The target is a Panacea domain-containing protein from Gammaproteobacteria. Its binding site spans helices and adjoining loops, where nonpolar side chains lie among charged ones and exposed backbone groups.

Target sequence: MVSLNKRFSFNEDKAIETIVYVASKAPIPDVYHLAKICYFADLLHMQRFGRPIFGDVYIKMENGPVPSKIYNLFKAVRDFSDHKLVSEFSVQGRTTIKALRDYDEDEFSASDLICLNESIETHGTKTFKQLKDESHDSAWESAQDNREIEYVEMIKTLPNGEDLIRHLSYC

The starting design is a minibinder of 68 residues: MKYIDVDKLLAKDEDGNIESKTFRGMGLVAVTEEGLEIFEKLAEKYKDNPKKYKLAQKVIEVLKEKMK

This is the structural model for those sequences.
């Protein structure tokens, strides 16, 4: 069986759009809230629709799972004033993200936006400690420090995880 | 638990192109009350867009049938 991580390839255009969308809509648009909003939105999207939103690689960090490819895009804009993405969003005060354009709805399915919106609503005003504690789930515990968290372990945290893994394995 | 492949379902009803990316590439949906509620809200959201409304209603119809 092919690893679920190979099955879910990264969609960079949608990832950029996710940064713009969350920065526009989140009440606290810093990188920590972005990371956790993405994580919980991906969990919800897998639960409901059987796939992650943009196919990132989640890394076990002390403060919870981090979407590593989104985080790298954030750092690139934060650290390099000539990066191609500096016209899409800016980083203010080392951690705060400001969208510099409206998001493009055509980069998302309706399911992507439903799950992002619900994650923003549920998690967007939580404290750092609340987000950290809630994201220290069994998927996070399953990985080695600073290593990839497998999508199969993320799916196992879901109410329908066993059924979803079985369905995805059928192919 | 049963699933509907939304991409396959809606591709059968399109004239070769889905104009709206709203429904393209959604993936699976579980045959549950939650899955049904999601598409009922989408149908209400798009009630003034006949093409999107029809697509949402198609998924609703299949979900209701499989939930019997």
């Amino acid at each position: 069986m092919v690893s679920l991580n190979k099955r879910f390839s990264f969609n960079e255009d949608k990832a950029i759009e996710t940064i713009v969308y969350v920065a526009s809509k989140a009440p606290i648009p810093d990188v920590y809230h972005l990371a956790k909003i993405c994580y919980f939105a991906d969990l919800l999207h897998m639960q409901r629709f059987g796939r992650p939103i943009f196919g990132d690689v989640y890394i076990k960090m002390e403060n919870g799972p981090v979407p590593s490819k989104i985080y790298n895009l954030f750092k690139a804009v934060r650290d390099f004033s000539d990066h191609k993405l500096v016209s899409e969003f800016s980083v203010q005060g080392r951690t705060t993200i400001k969208a510099l354009r409206d998001y493009d709805e055509d980069e998302f399915s309706a399911s992507d936006l439903i799950c992002l919106n619900e994650s923003i609503e549920t998690h967007g005003t939580k404290t750092f400690k609340q987000l950290k504690d809630e994201s220290h789930d069994s998927a996070w515990e399953s990985a080695q420090d600073n290593r990839e968290i497998e999508y199969v372990e993320m799916i196992k945290t879901l109410p329908n995880g066993e059924d979803l893994i079985r369905h995805l394995s059928y192919c | 638990m049963k699933y509907i492949d939304v991409d396959k379902l809606l591709a059968k009803d399109e004239d070769g192109n889905i104009e709206s990316k709203t429904f393209r590439g959604m993936g699976l949906v579980a045959v549950t009350e939650e899955g049904l509620e999601i598409f009922e809200k989408l149908a209400e959201k798009y009630k003034d867009n006949p093409k999107k409304y029809k697509l949402a209603q198609k998924v609703i119809e299949v979900l209701k049938e499989k939930m019997k």

All structures here are models, and every effect on binding is a computed estimate that has not been tested by experiment. Each round makes a replacement in the best binder so far, called the reference.

Round 1 makes the replacement M26R in a binder loop, and predicted affinity decreases sharply. The methionine rests against target A110 and S111, with its backbone hydrogen bonded to target R51. The arginine variant cannot be placed reliably, perhaps because a long, charged side chain is hard to accommodate against these small, neutral residues.

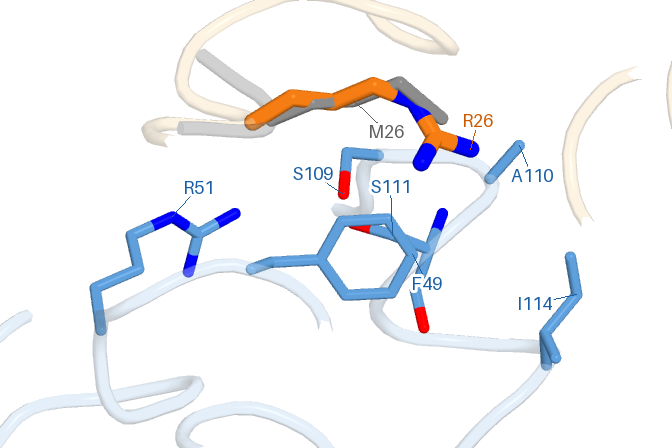
M26R, with the old side chain gray, the new one orange, and target residues including R51, A110 and S111 blue. These views use one predicted model apiece and draw its polar contacts as dashes; the text follows the consensus of the predictions, so the two can differ.

Y3H, in the binder's first strand, is predicted to bind worse. Tyrosine hydrogen bonds to target N160 and lies against L164 and H167. With histidine the binding geometry is uncertain, and the shorter side chain may not span this patch.

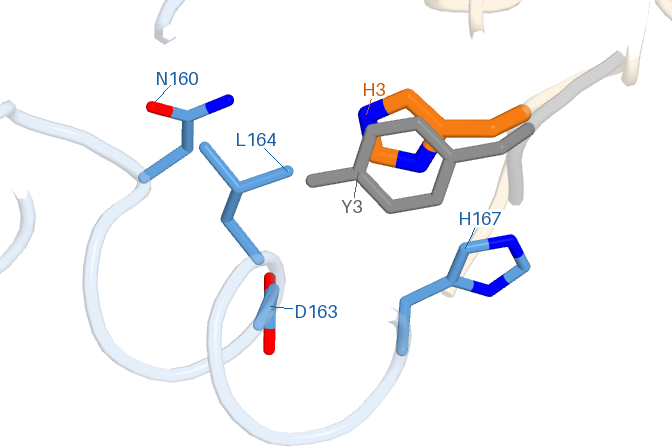
Y3H beside target N160, D163, L164 and H167.

In the second helix, F39M is disfavored by the calculation. Phenylalanine only grazes target F49, and methionine makes no lasting target contact. Binder M26 trades target A110 for F49, while the second strand gains contacts with target R48 and F49. These shifts do not readily explain the result.

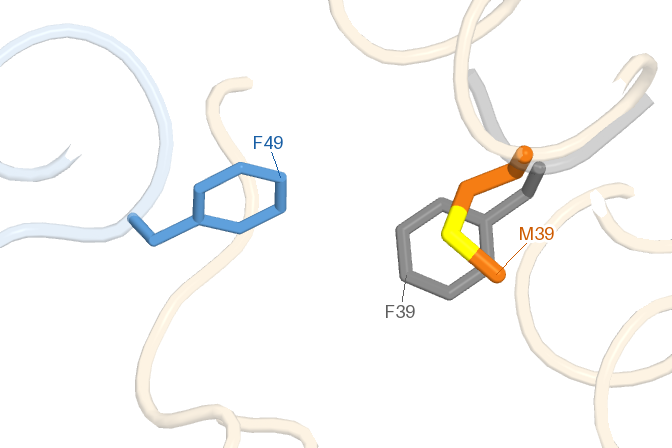
F39M near target F49.

L42R, further along that helix, is expected to reduce affinity greatly. Leucine covers target A110 and I114, whereas the arginine variant has no dependable bound position. Burying a charge against this nonpolar pair is probably costly.

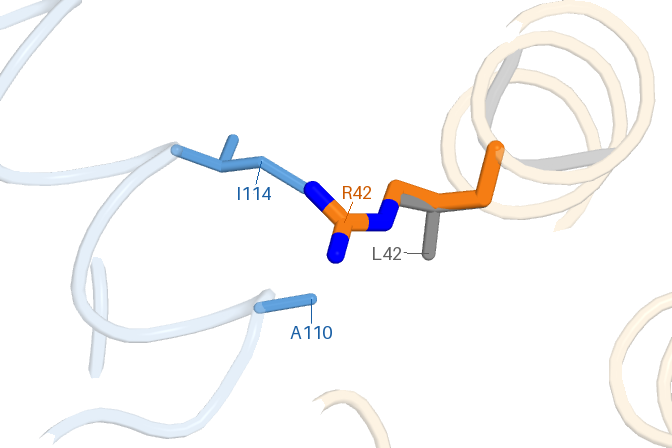
L42R laid onto the earlier design's pose, with target A110 and I114.

Round 5 tries Y3R, and predicted affinity is essentially unchanged. Arginine keeps the contact with target H167 and forms a salt bridge to D163, giving up N160 and L164. Binder M1 loses its packing, and M26 its backbone bond to target R51. The new charge pair may offset these losses, but the reference keeps tyrosine.

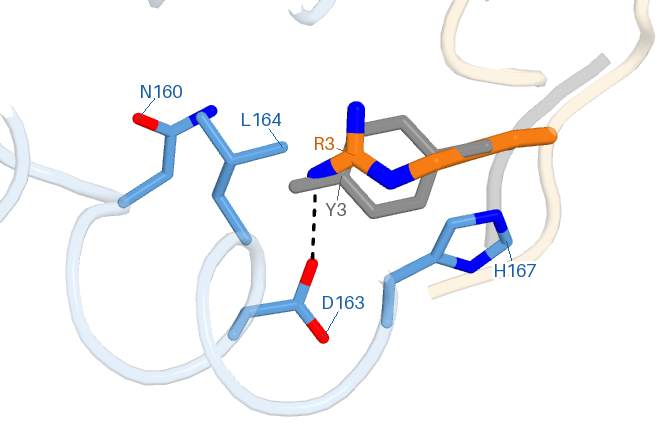
Y3R with target N160, D163, L164 and H167.

I38D, in the second helix, is inferior by the score. Isoleucine sits against target R48 and F49. Aspartate still touches F49 and makes a salt bridge with R48, while binder M26 loses target A110. The bridge apparently does not repay the cost of placing a carboxylate beside an aromatic ring.

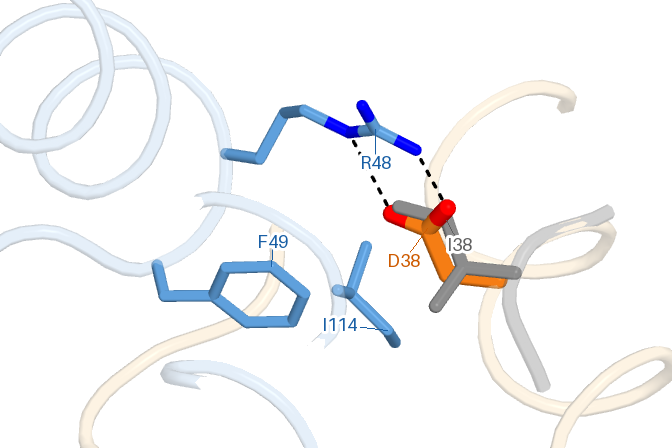
I38D with target R48, F49 and I114.

With I38L, predicted affinity decreases. Leucine matches isoleucine in size and nonpolar character, yet the packing against target R48 and F49 gives way to an uncertain pose. This suggests that the position of the side-chain branch matters.

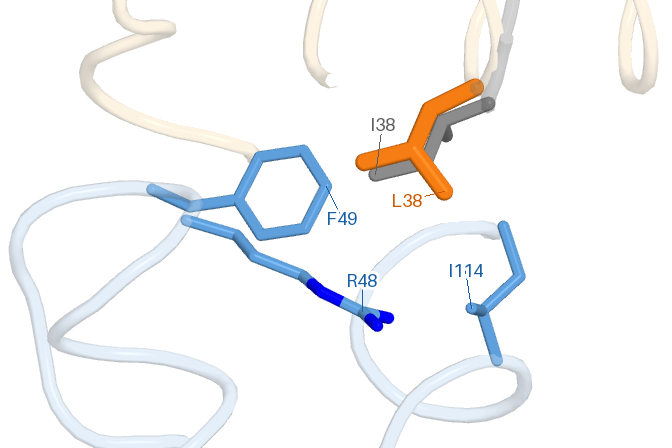
I38L beside target R48, F49 and I114.

I38M is predicted to bind much worse. Again the model finds no trustworthy arrangement of the complex. Flexible, unbranched methionine may be a poor substitute for the compact shape that isoleucine presents to target R48 and F49.

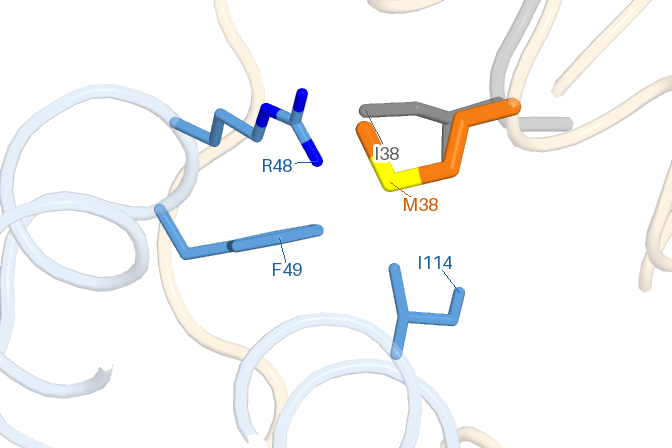
I38M near target R48, F49 and I114.

Round 9 introduces L28I in the second strand; predicted affinity increases greatly, and this design becomes the reference. The backbone hydrogen bond to target F49 persists, and isoleucine adds contact with G50. Binder Y3 moves its hydrogen bond from target N160 to D163, and binder M1 stops packing against both. Side chains branched at the beta carbon suit strands, so isoleucine may steady the backbone pairing in this sequence context.

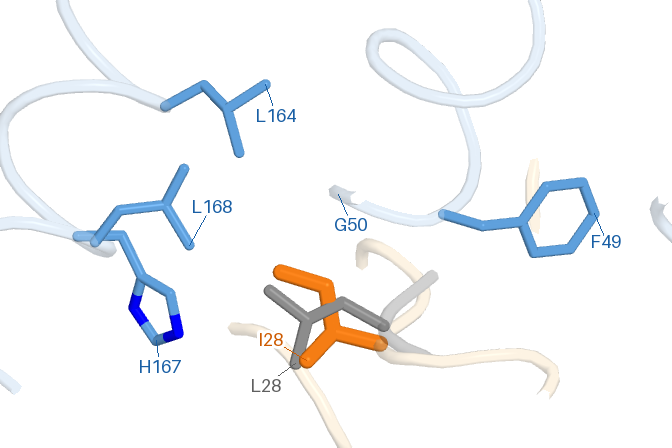
L28I among target F49, G50, L164 and H167.

The calculation disfavors A30P, in the same strand. Alanine hardly reaches target R48, whereas proline leans on it, and binder I28 and V29 gain contact with target H167 and F49, respectively. Proline lacks an amide hydrogen and constrains the backbone, which may cost the strand more than these contacts provide.

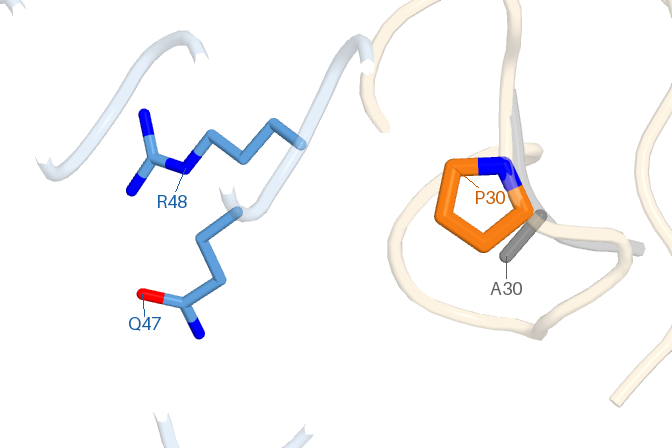
A30P next to target Q47 and R48.

L42Y is far inferior to the reference by the score. Tyrosine retains leucine's contacts with target A110 and I114 and adds a hydrogen bond to the S111 backbone, but binder Y3 loses its bond to target D163. The bulky, polar-tipped ring may disturb how the binder sits.

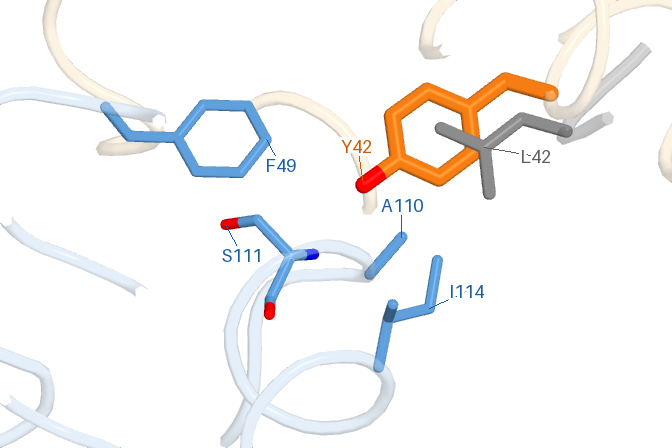
L42Y with target A110, S111 and I114.

E34Y, in the second helix, is expected to reduce affinity. The glutamate, salt bridged to target R48 in the starting design, only brushes it in the reference. Tyrosine lies against R48 and hydrogen bonds to it, but removing a negative charge near that arginine may outweigh the closer contact.

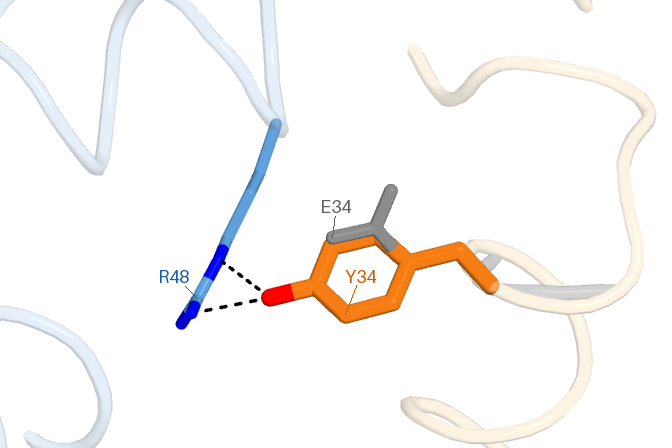
E34Y beside target R48.

Round 13 makes I28Y, which is predicted to bind worse. The backbone bond to target F49 survives, but the side chain leaves G50 for target H167 and C171, and binder Y3 loses its bond to target D163. A large ring here plausibly interferes with Y3, which also uses target H167.

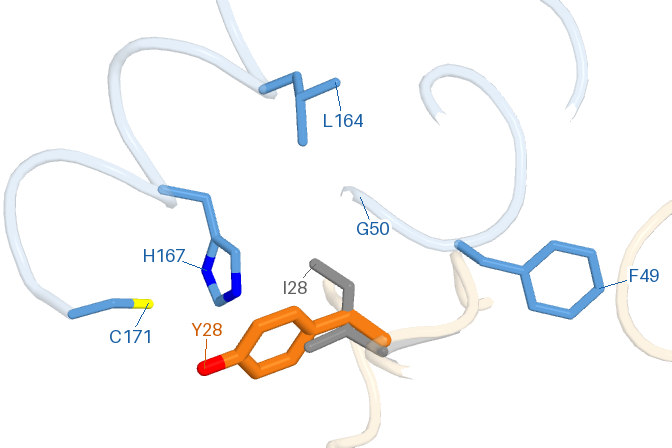
I28Y among target F49, G50, H167 and C171.

Predicted affinity decreases with the loop replacement T22P. Proline preserves the backbone hydrogen bond to target A110 but lacks threonine's packing there. Binder M26 also loses A110, while it and binder I28 gain target F49. A stiffer loop may fit less closely around A110.

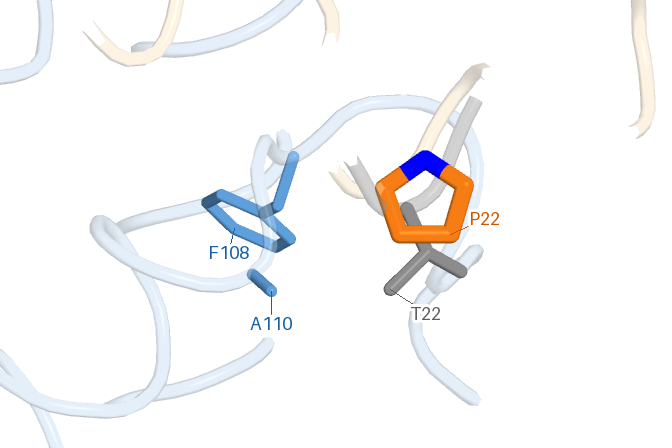
T22P with target F108 and A110.

At the binder's amino terminus, M1Q is about level by the score. Methionine's backbone hydrogen bond to target D163 gives way to glutamine packing against the same residue. The terminus seems tolerant, and the reference keeps methionine.

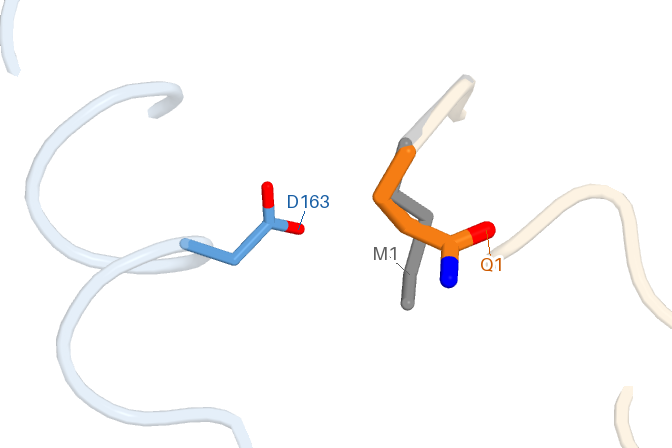
M1Q next to target D163.

D13E, in the first helix, is favored by the calculation and is carried forward. Neither side chain makes sustained contact with the target. Elsewhere, binder K21 gains packing and a salt bridge with target E107, and binder I28 now rests against target F49. The effect is presumably indirect, and the contacts do not show how it arises.

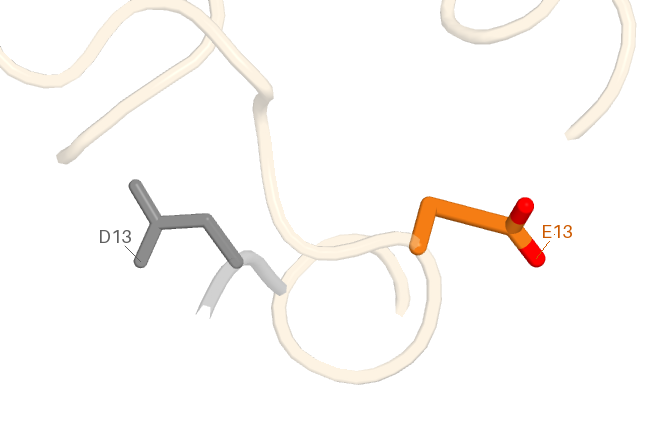
D13E with the old binder laid onto the new pose and no target residue close enough to draw.

M26I is expected to enhance affinity, and it joins the reference. Methionine by this stage touches only target S111. Isoleucine keeps that contact, adds F49 and restores the backbone hydrogen bond to R51. A compact nonpolar side chain may both cover the aromatic ring and hold the loop in position.

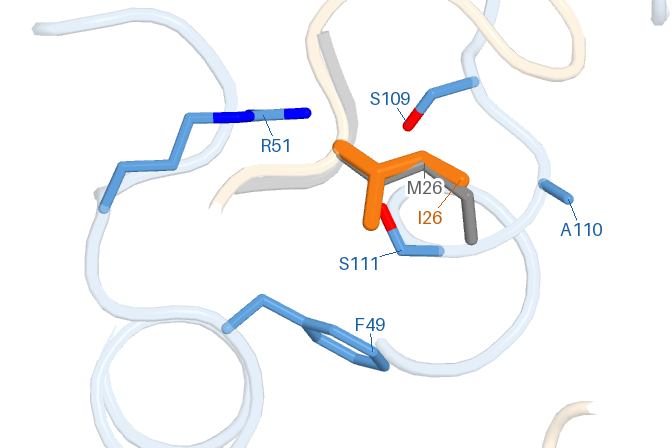
M26I among target F49, R51, A110 and S111.

Round 18 makes the reversion I28L, with little change in predicted affinity. Leucine keeps the backbone bond to target F49 but loses the packing on F49 and G50. Isoleucine's earlier advantage therefore seems to depend on context, possibly because binder I26 now also covers F49. The reference retains I28.

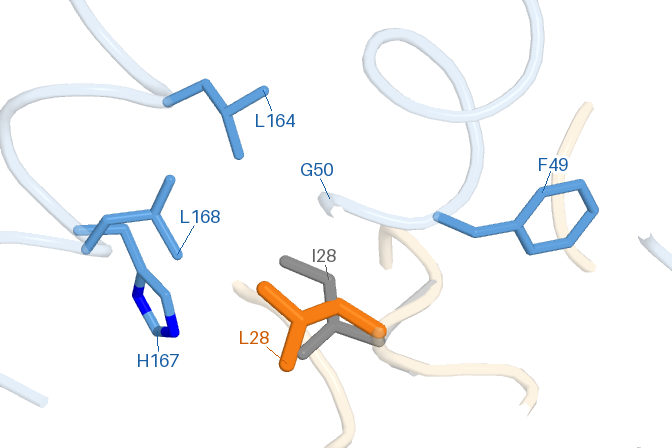
I28L with target F49, G50, L164 and H167.

The loop replacement S20N is predicted to bind about as well as the reference and is not kept. Serine has no persistent target partner, while asparagine touches target D106, a contact that appears to add little.

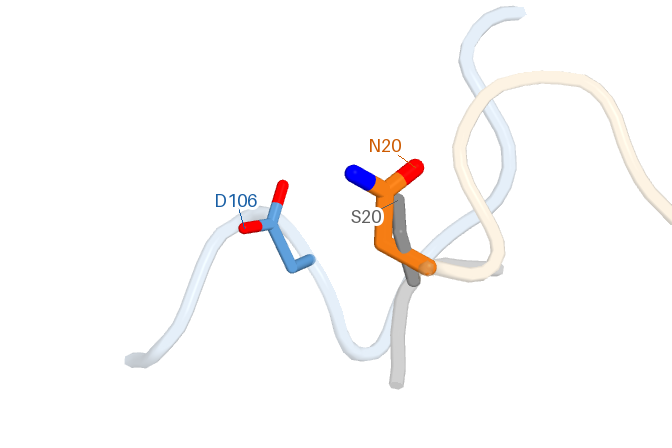
S20N near target D106.

The best design overall carries D13E, M26I and L28I. It has a confidently modeled interface and is predicted to bind far better than the start.

Final sequence: MKYIDVDKLLAKEEDGNIESKTFRGIGIVAVTEEGLEIFEKLAEKYKDNPKKYKLAQKVIEVLKEKMK

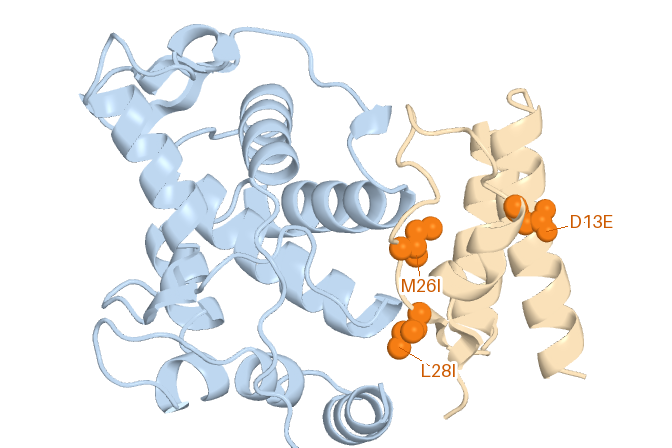
The final complex, with the target pale blue, the binder pale orange and the side chains that differ from the start as orange spheres.

For this target, the predictions favor compact nonpolar side chains set among backbone hydrogen bonds. Binder I26, I28 and I38 gather around target F49, and binder L42 covers target A110 and I114. The backbone bonds join binder T22 to target A110, binder G25 and I26 to target R51, and binder I28 to target F49. Among the residues tried, isoleucine is preferred at 26 and 38 and leucine at 42, while 28 accepts either in the final context.

Around this core, binder position 3 does best with tyrosine or arginine, which can reach target D163 and H167. Binder K21 and K52 form salt bridges with target E107 and D106, respectively, although neither lysine is varied. Glutamate is favored at 13, away from the interface.

The calculations argue against charges at 26, 38 and 42, tyrosine at 28, 34 and 42, proline at 22 and 30, histidine at 3, leucine at 38, and methionine at 38 and 39. They tend to reward a well-fitting side-chain shape more than an added hydrogen bond or salt bridge.